# Editing a minibinder against ribosome-binding factor A

Our target is ribosome-binding factor A from Clostridia: MTRRSDRIGDEIRRILAEALQRKLNDPRFHGIVSLTDVVVSPDLSTARVFYSVYGDDEKSEDVRQAFVKAAPFLRHTLSDKLRTRRIPRLIFKEDYSMKEGEKMDALIRRIQEESSQTRSGESEAL

Our starting minibinder is: SPLEEELIRTYRSGMRAAERGDIPGADRALLVTFAHMFQLDSAEVTRLADDLFDAYMDAKERARRQ

Modelled complex:
């Protein structure tokens, strides 16, 4: 049972990735969103779709709203390609691994900017 | 709003079509619902679309068993 839901999760991931690139004409998905994993419940009633977003928190919210809005259409797309009797409801979860890396990069940049401001403050620029 | 009223009418028509086994009618209503859904920014609209999709899939499954 676990292996079946894993196999279905992998197939859903492939189908949704293609749909994001080819069927949805929403620019909020192109170039800034990657699907990282799909975990299907054992009874196939729900699928947790994990995605990562490149960009700031405003982009993350835009992408979240776009997924919520697209979910029924994406289920219809899945119904064309999956052989299961039921198509799981989609629950979209952001994978924050990219954000953790971006937080570190932002911290480093802030330290660099504070070093610049300190030099500029010594010359009265702040 | 007129768009929300049209969505509700489409949803009801689609649910009735699914109940009576009219798969093409249910599918058409579902596609129109998607078009309205993308124009409206409401979680309730998305839930209606999910419910209509479930009814559509139930109707398809009943037709397969026959």
């Amino acid at each position: 049972m676990t292996r079946r839901s894993d196999r279905i999760g992998d197939e859903i991931r492939r189908i949704l990735a293609e749909a994001l690139q080819r069927k949805l004409n929403d620019p909020r998905f192109h170039g800034i969103v990657s699907l990282t994993d799909v975990v299907v419940s054992p009874d196939l009633s729900t699928a947790r779709v994990f995605y990562s977003v490149y960009g700031d928190d405003e982009k993350s919210e835009d992408v979240r709203q776009a997924f919520v809005k697209a979910a029924p259409f994406l289920r219809h797309t899945l119904s064309d390609k999956l052989r299961t009797r039921r198509i799981p409801r989609l629950i979209f979860k952001e994978d924050y691994s990219m954000k953790e890396g971006e937080k570190m990069d932002a911290l480093i940049r802030r330290i660099q900017e504070e070093s610049s401001q300190t030099r500029s403050g010594e010359s009265e620029a702040l | 709003s007129p768009l929300e009223e049209e969505l509700i009418r489409t949803y009801r028509s689609g649910m009735r079509a699914a109940e009576r086994g009219d798969i093409p009618g249910a599918d058409r209503a579902l596609l129109v619902t998607f078009a309205h859904m993308f124009q409206l920014d409401s979680a309730e609209v998305t839930r209606l679309a999910d419910d209509l999709f479930d009814a559509y899939m139930d109707a398809k499954e009943r037709a397969r068993r026959q």

Every structure and binding outcome here is computed, and none is measured.

## 1. F34E

Next to the baseline, our best design so far, the F34E candidate is predicted to bind far worse. Phe34, in the binder's second helix, rests against the target's Pro72, Phe73 and His76. With glutamate there, no reliable complex emerges, probably because a charge is a poor partner for that patch of rings. We keep the starting design.

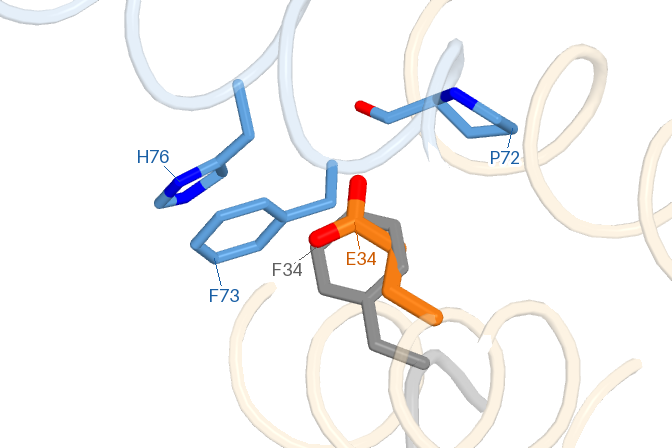
F34E is laid onto the earlier pose, with the old side chain gray, the new one orange, and target residues Pro72, Phe73 and His76 blue. Throughout, dashed lines are the polar contacts of just the one model drawn; the text follows the consensus of the predictions, so the two can differ.

## 2. L40V

The predicted binding verdict for L40V is steady. Leu40, in a binder loop, only grazes the target's Lys69. Valine makes a backbone hydrogen bond to that lysine, while the binder's Asp50 stops packing against target Arg89. The exchange seems to matter little, and the baseline stays.

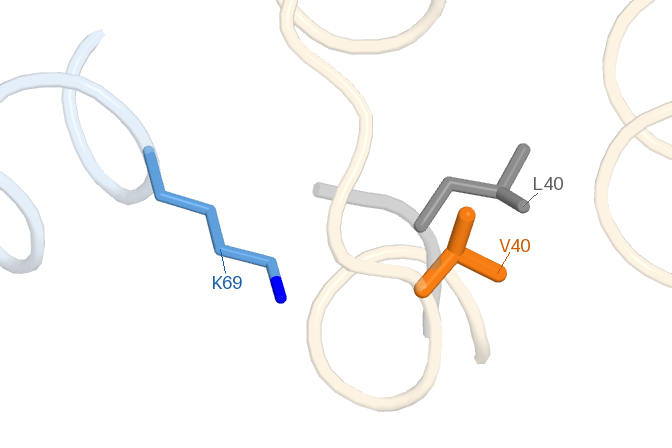
L40V appears beside target Lys69.

## 3. Y56W

When you put Y56W into the binder's third helix, predicted affinity holds. Tyr56 just brushes the target's His76, and the larger tryptophan settles against it. But the binder's Met57 loses its contact with target Ser79, so gain and loss may cancel. We keep tyrosine.

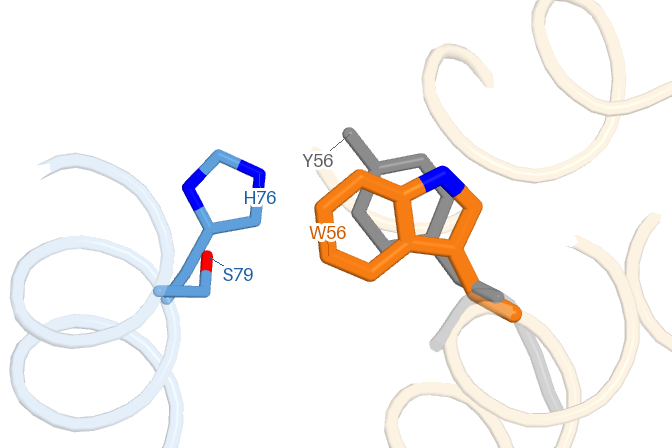
Y56W is shown with target His76 and Ser79.

## 4. T46K

For T46K, modelled binding deteriorates sharply relative to the baseline. Thr46, in the binder's third helix, sits against target Pro72, and the lysine candidate has no dependable placement. A long, positive side chain plausibly fits badly in a close contact on an already basic surface. Threonine stays.

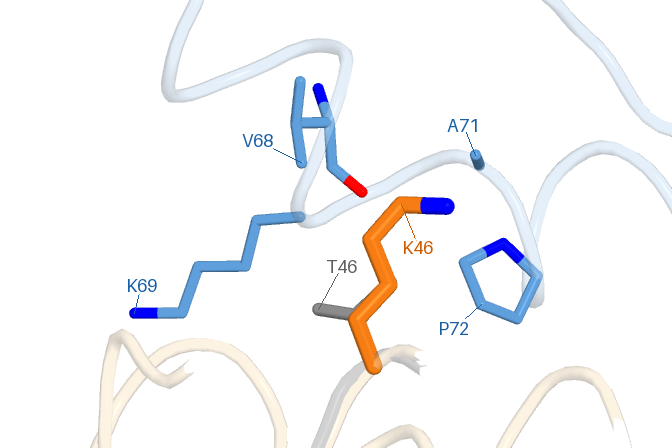
T46K is laid onto the earlier pose near target Val68, Lys69, Ala71 and Pro72.

## 5. D54N

Binding after D54N is predicted to be on par with the baseline, which we retain. The binder's Asp54, in helix three, forms salt bridges with target Arg75 and Arg89; neutral asparagine manages only a hydrogen bond to Arg75. Binder Asp50 also lets go of Arg89. Meanwhile, binder Leu30 meets target His76, and binder Phe38 trades packing against target Lys69 for Leu24. These shifts may compensate for the missing charge.

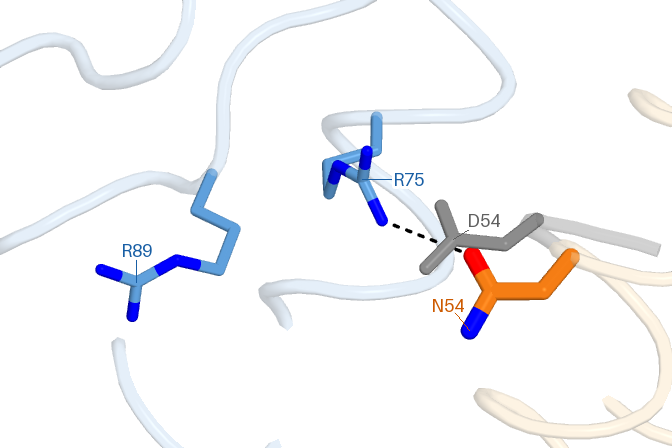
D54N appears with target Arg75 and Arg89.

## 6. F53Y

With F53Y introduced, computed affinity falls steeply. Phe53, in the binder's third helix, nestles among the target's Arg75, His76, Ser79 and Ile87. Tyrosine adds just a hydroxyl, yet the complex becomes uncertain. The likely lesson is that this site lacks the room, or a hydrogen-bond partner, for that group. We keep phenylalanine.

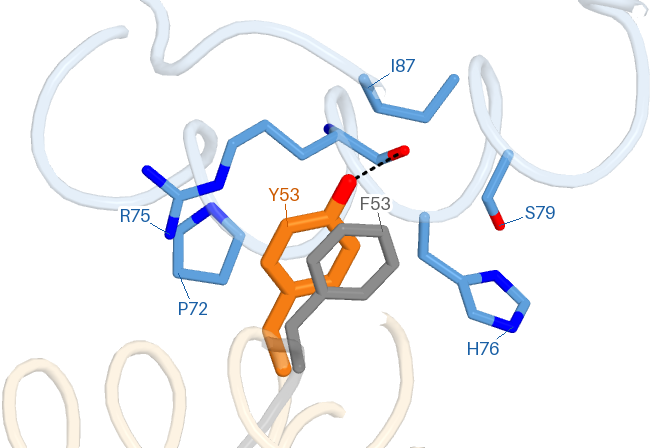
F53Y is shown among target Pro72, Arg75, His76, Ser79 and Ile87.

## 7. M37A

Next to the baseline, the M37A candidate is expected to bind worse, so we leave it behind. The binder's Met37 reaches from helix two to target Lys69 and Pro72. Alanine gives no convincing bound arrangement, perhaps because a methyl group cannot fill the space that methionine leaves.

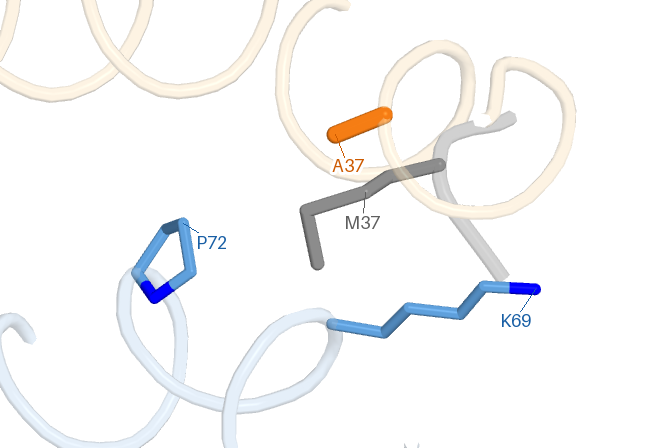
M37A appears beside target Lys69 and Pro72.

## 8. E61R

The verdict on E61R is that predicted binding worsens. Glu61, in the binder's third helix, lies against target Arg85 and forms a salt bridge with it. The arginine candidate cannot be placed reliably, and a reasonable guess is that attraction has become repulsion. Glutamate stays.

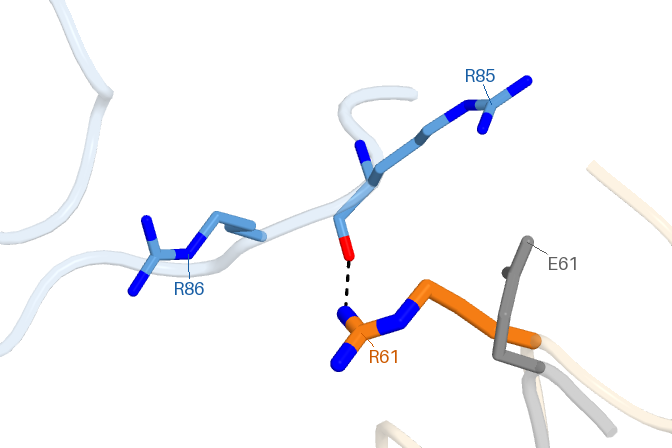
E61R is shown with target Arg85 and Arg86.

## 9. M37F

When you put M37F into the binder, expected affinity falls. Methionine's contacts with target Lys69 and Pro72 again give way to an uncertain complex. Since both a smaller and a bulkier side chain fare worse, the position may need methionine's combination of length and flexibility. The baseline stands.

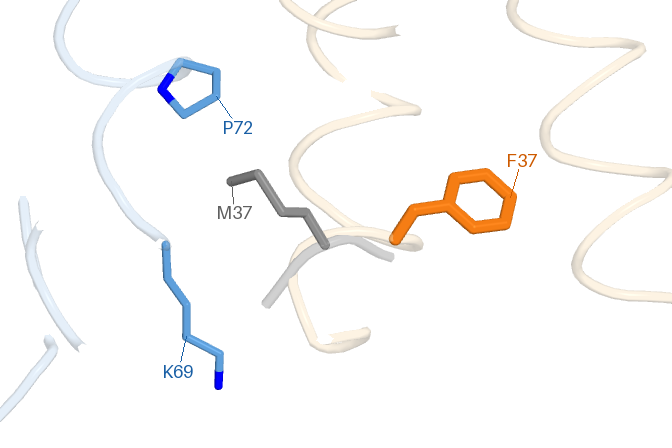
M37F appears with target Lys69 and Pro72.

## 10. L40Q

For L40Q, predicted binding is essentially unchanged, and we keep leucine. Like valine, glutamine turns a glancing touch on target Lys69 into a backbone hydrogen bond. This time binder Asp51 loses its salt bridge to target Arg89. The loop position seems to tolerate quite different side chains.

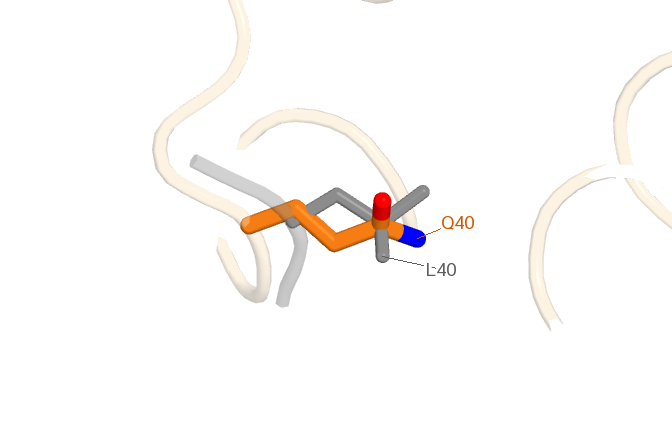
L40Q is shown with the old binder laid onto the new pose.

## 11. T33Y

Binding after T33Y is predicted to be better than that of the baseline. Neither threonine nor tyrosine at this position in the binder's second helix makes lasting contact with the target, and binder Met37 actually loses its packing against target Pro72. The contacts do not explain the gain. We carry T33Y forward in the new baseline.

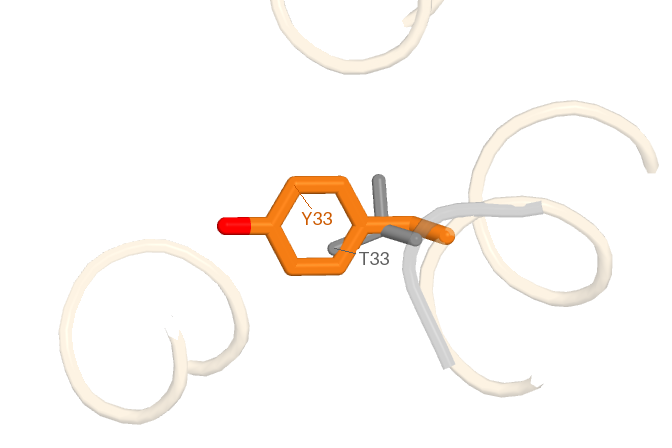
T33Y is shown with no target residue near enough to draw.

## 12. F53W

With F53W introduced, modelled affinity drops heavily. Where phenylalanine fits among target Arg75, His76, Ser79 and Ile87, tryptophan leaves us without a trustworthy complex. Put that beside the tyrosine result, and the site appears too snug for a larger aromatic side chain. Binder Phe53 stays.

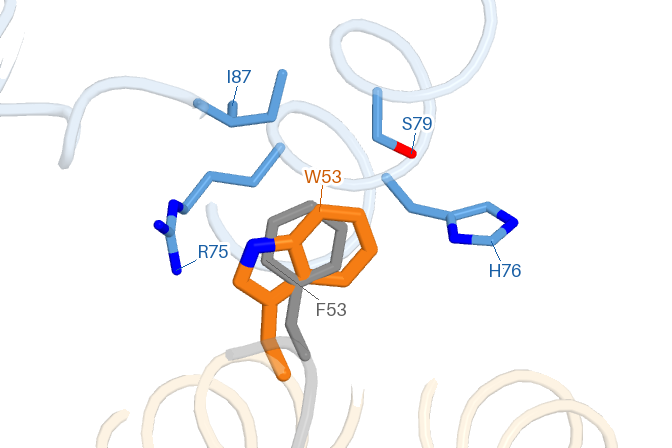
F53W appears among target Arg75, His76, Ser79 and Ile87.

## 13. D50E

Next to the baseline, the D50E candidate is predicted to bind far better. Asp50, in the binder's third helix, currently packs against target Pro72 and Arg89 and forms salt bridges with Arg75 and Arg89. Glutamate keeps all of this except the packing against Arg89. Elsewhere, binder Met37 regains Pro72, and binder Asp51 loses its bridge to Arg89.

The charge is the same, so why the difference? The extra methylene may let the acid meet the arginines at a more comfortable distance and angle. D50E joins T33Y in the baseline.

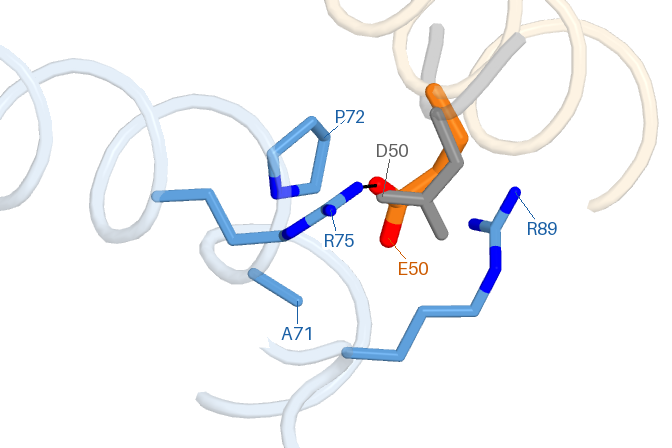
D50E is shown with target Ala71, Pro72, Arg75 and Arg89.

## 14. F38Q

The verdict on F38Q is that computed binding improves. Phe38, in the binder's second helix, leans on target Lys69, Ala70 and Phe73 and makes a backbone hydrogen bond to Lys69. Glutamine retains only that bond, and binder Met37 slips off target Pro72. Less packing therefore accompanies a better prediction; possibly a polar side chain is easier to accommodate here than a rigid ring. We add F38Q to the baseline.

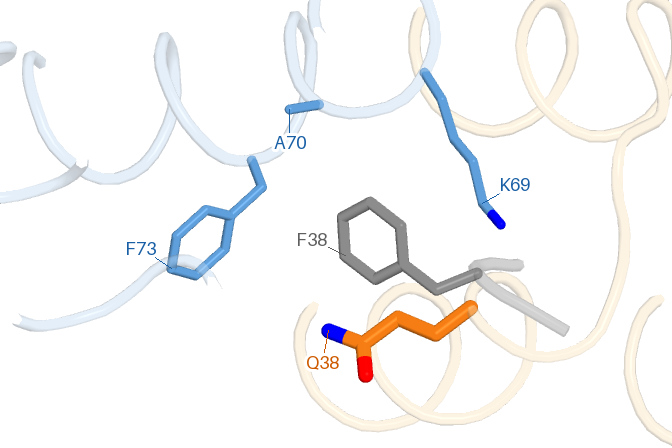
F38Q appears beside target Lys69, Ala70 and Phe73.

## 15. F34E

When you put F34E into this updated binder, predicted affinity again falls a long way. Phe34 still covers target Pro72, Phe73 and His76, and glutamate still yields no credible complex. The intervening edits apparently do not relieve the need for that nonpolar contact, so phenylalanine stays.

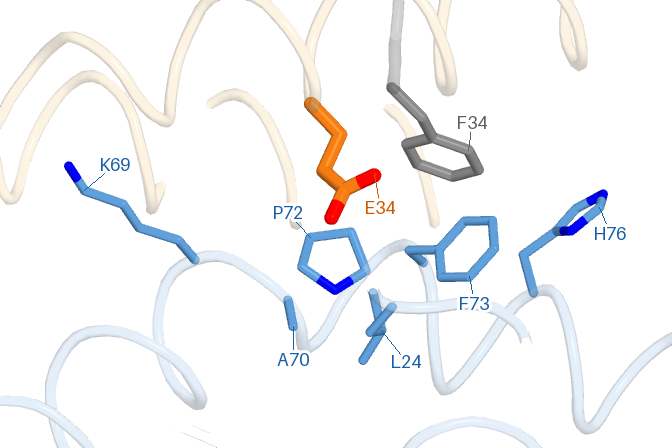
F34E is shown with target Leu24, Lys69, Ala70, Pro72, Phe73 and His76.

## 16. D27E

For D27E, expected binding remains about level with the baseline. Either acid, reaching from the binder's second helix, hydrogen-bonds to target His76. Glutamate also comes near the target's negatively charged Asp80, while binder Leu30 gains packing against His76. Repulsion may offset the added contact. We keep aspartate.

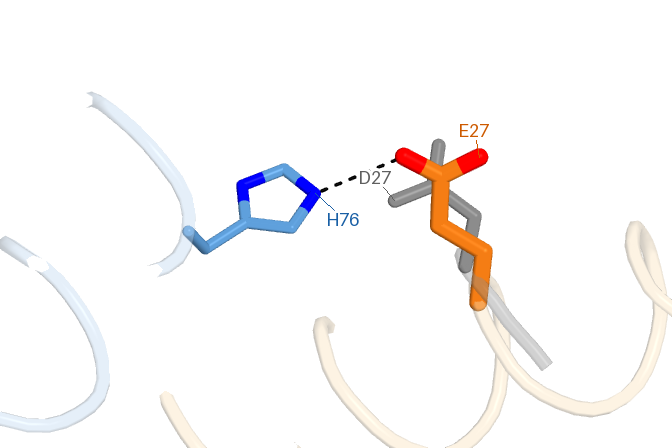
D27E appears beside target His76.

## 17. L30Y

Binding after L30Y is predicted to be far worse than that of the baseline. Leu30, in the binder's second helix, only skims target His76, yet the tyrosine candidate finds no reliable docking position. Its ring may crowd the neighboring interface, since a light contact need not mean spare room. Leucine stays.

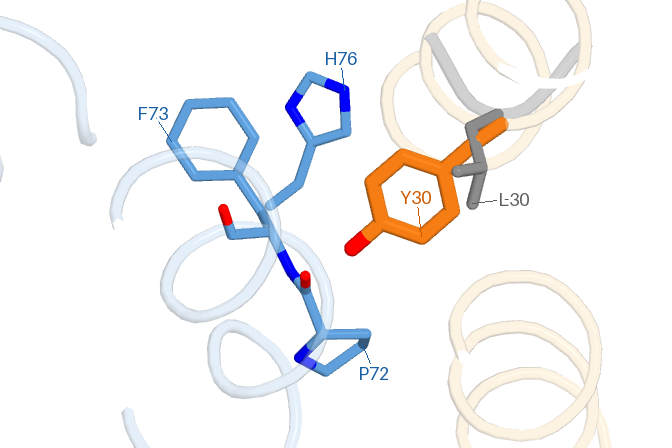
L30Y is laid onto the earlier pose near target Pro72, Phe73 and His76.

## 18. D41Y

With D41Y introduced, computed affinity falls sharply. In the current baseline, the binder's loop residue Asp41 forms salt bridges with target Arg28 and Lys69. Tyrosine gives those up to rest against target Val68, which seems a poor return for the lost charge pairing. We keep aspartate.

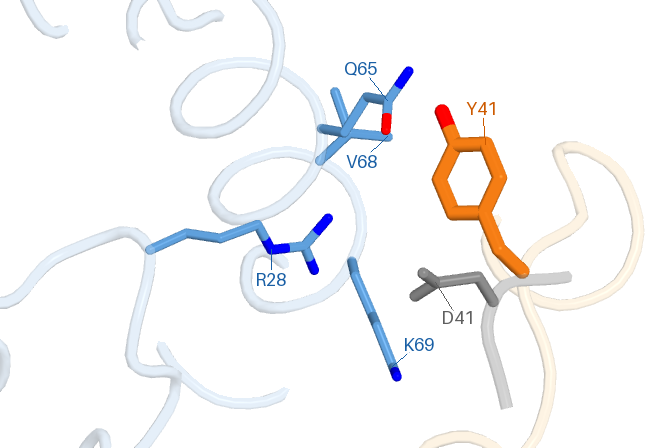
D41Y is shown with target Arg28, Gln65, Val68 and Lys69.

## 19. E50D

Next to the baseline, the E50D candidate is predicted to bind far worse. Aspartate keeps the salt bridge to target Arg75 and adds a backbone hydrogen bond there, but it loses target Pro72 and merely packs against Arg89. Binder Asp51 takes over the Arg89 bridge, while binder Asp41 loses its bridge to target Arg28. The reversal supports the idea that reach matters here, and Glu50 stays.

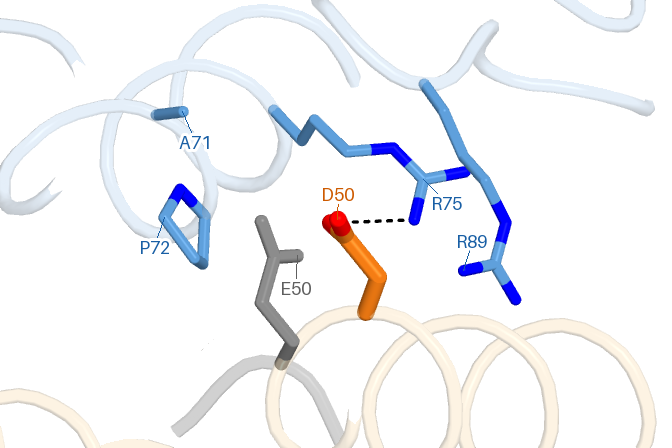
E50D appears with target Ala71, Pro72, Arg75 and Arg89.

## What this target wants

Our best design carries T33Y, F38Q and D50E. Its interface is modelled with confidence, and it is predicted to bind far better than the starting design.

Its sequence is: SPLEEELIRTYRSGMRAAERGDIPGADRALLVYFAHMQQLDSAEVTRLAEDLFDAYMDAKERARRQ

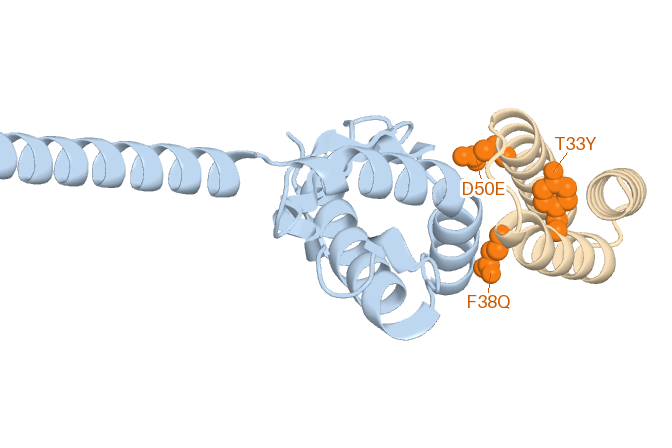
The final complex shows the target in pale blue and the binder in pale orange, with side chains that differ from the start as orange spheres.

The predictions favor closely fitted phenylalanines against the target's helical face: binder Phe34 on Pro72, Phe73 and His76, and binder Phe53 among Arg75, His76, Ser79 and Ile87. Around them, the binder's small Thr46 and Ala49 meet target Pro72, its Met57 meets Ser79, and its Asp27 hydrogen-bonds to His76.

They also favor well-placed acids facing the target's positive charges, especially binder Glu50 toward Arg75 and Arg89, and binder Asp41 toward Arg28 and Lys69. Elsewhere in the binder, they prefer glutamine to phenylalanine at 38 and, for unclear reasons, tyrosine to threonine at 33. Binder Met37 and Glu61 fare better than their tested replacements, although neither is among the final design's main contacts. Positions 27, 40, 54 and 56 tolerate the edits tried.

What the predictions suggest avoiding in the binder is an acid at 34, a positive charge at 46 or 61, a bulky ring at 30, 37 or 41, a tiny side chain at 37, a shorter acid at 50, and anything larger than phenylalanine at 53.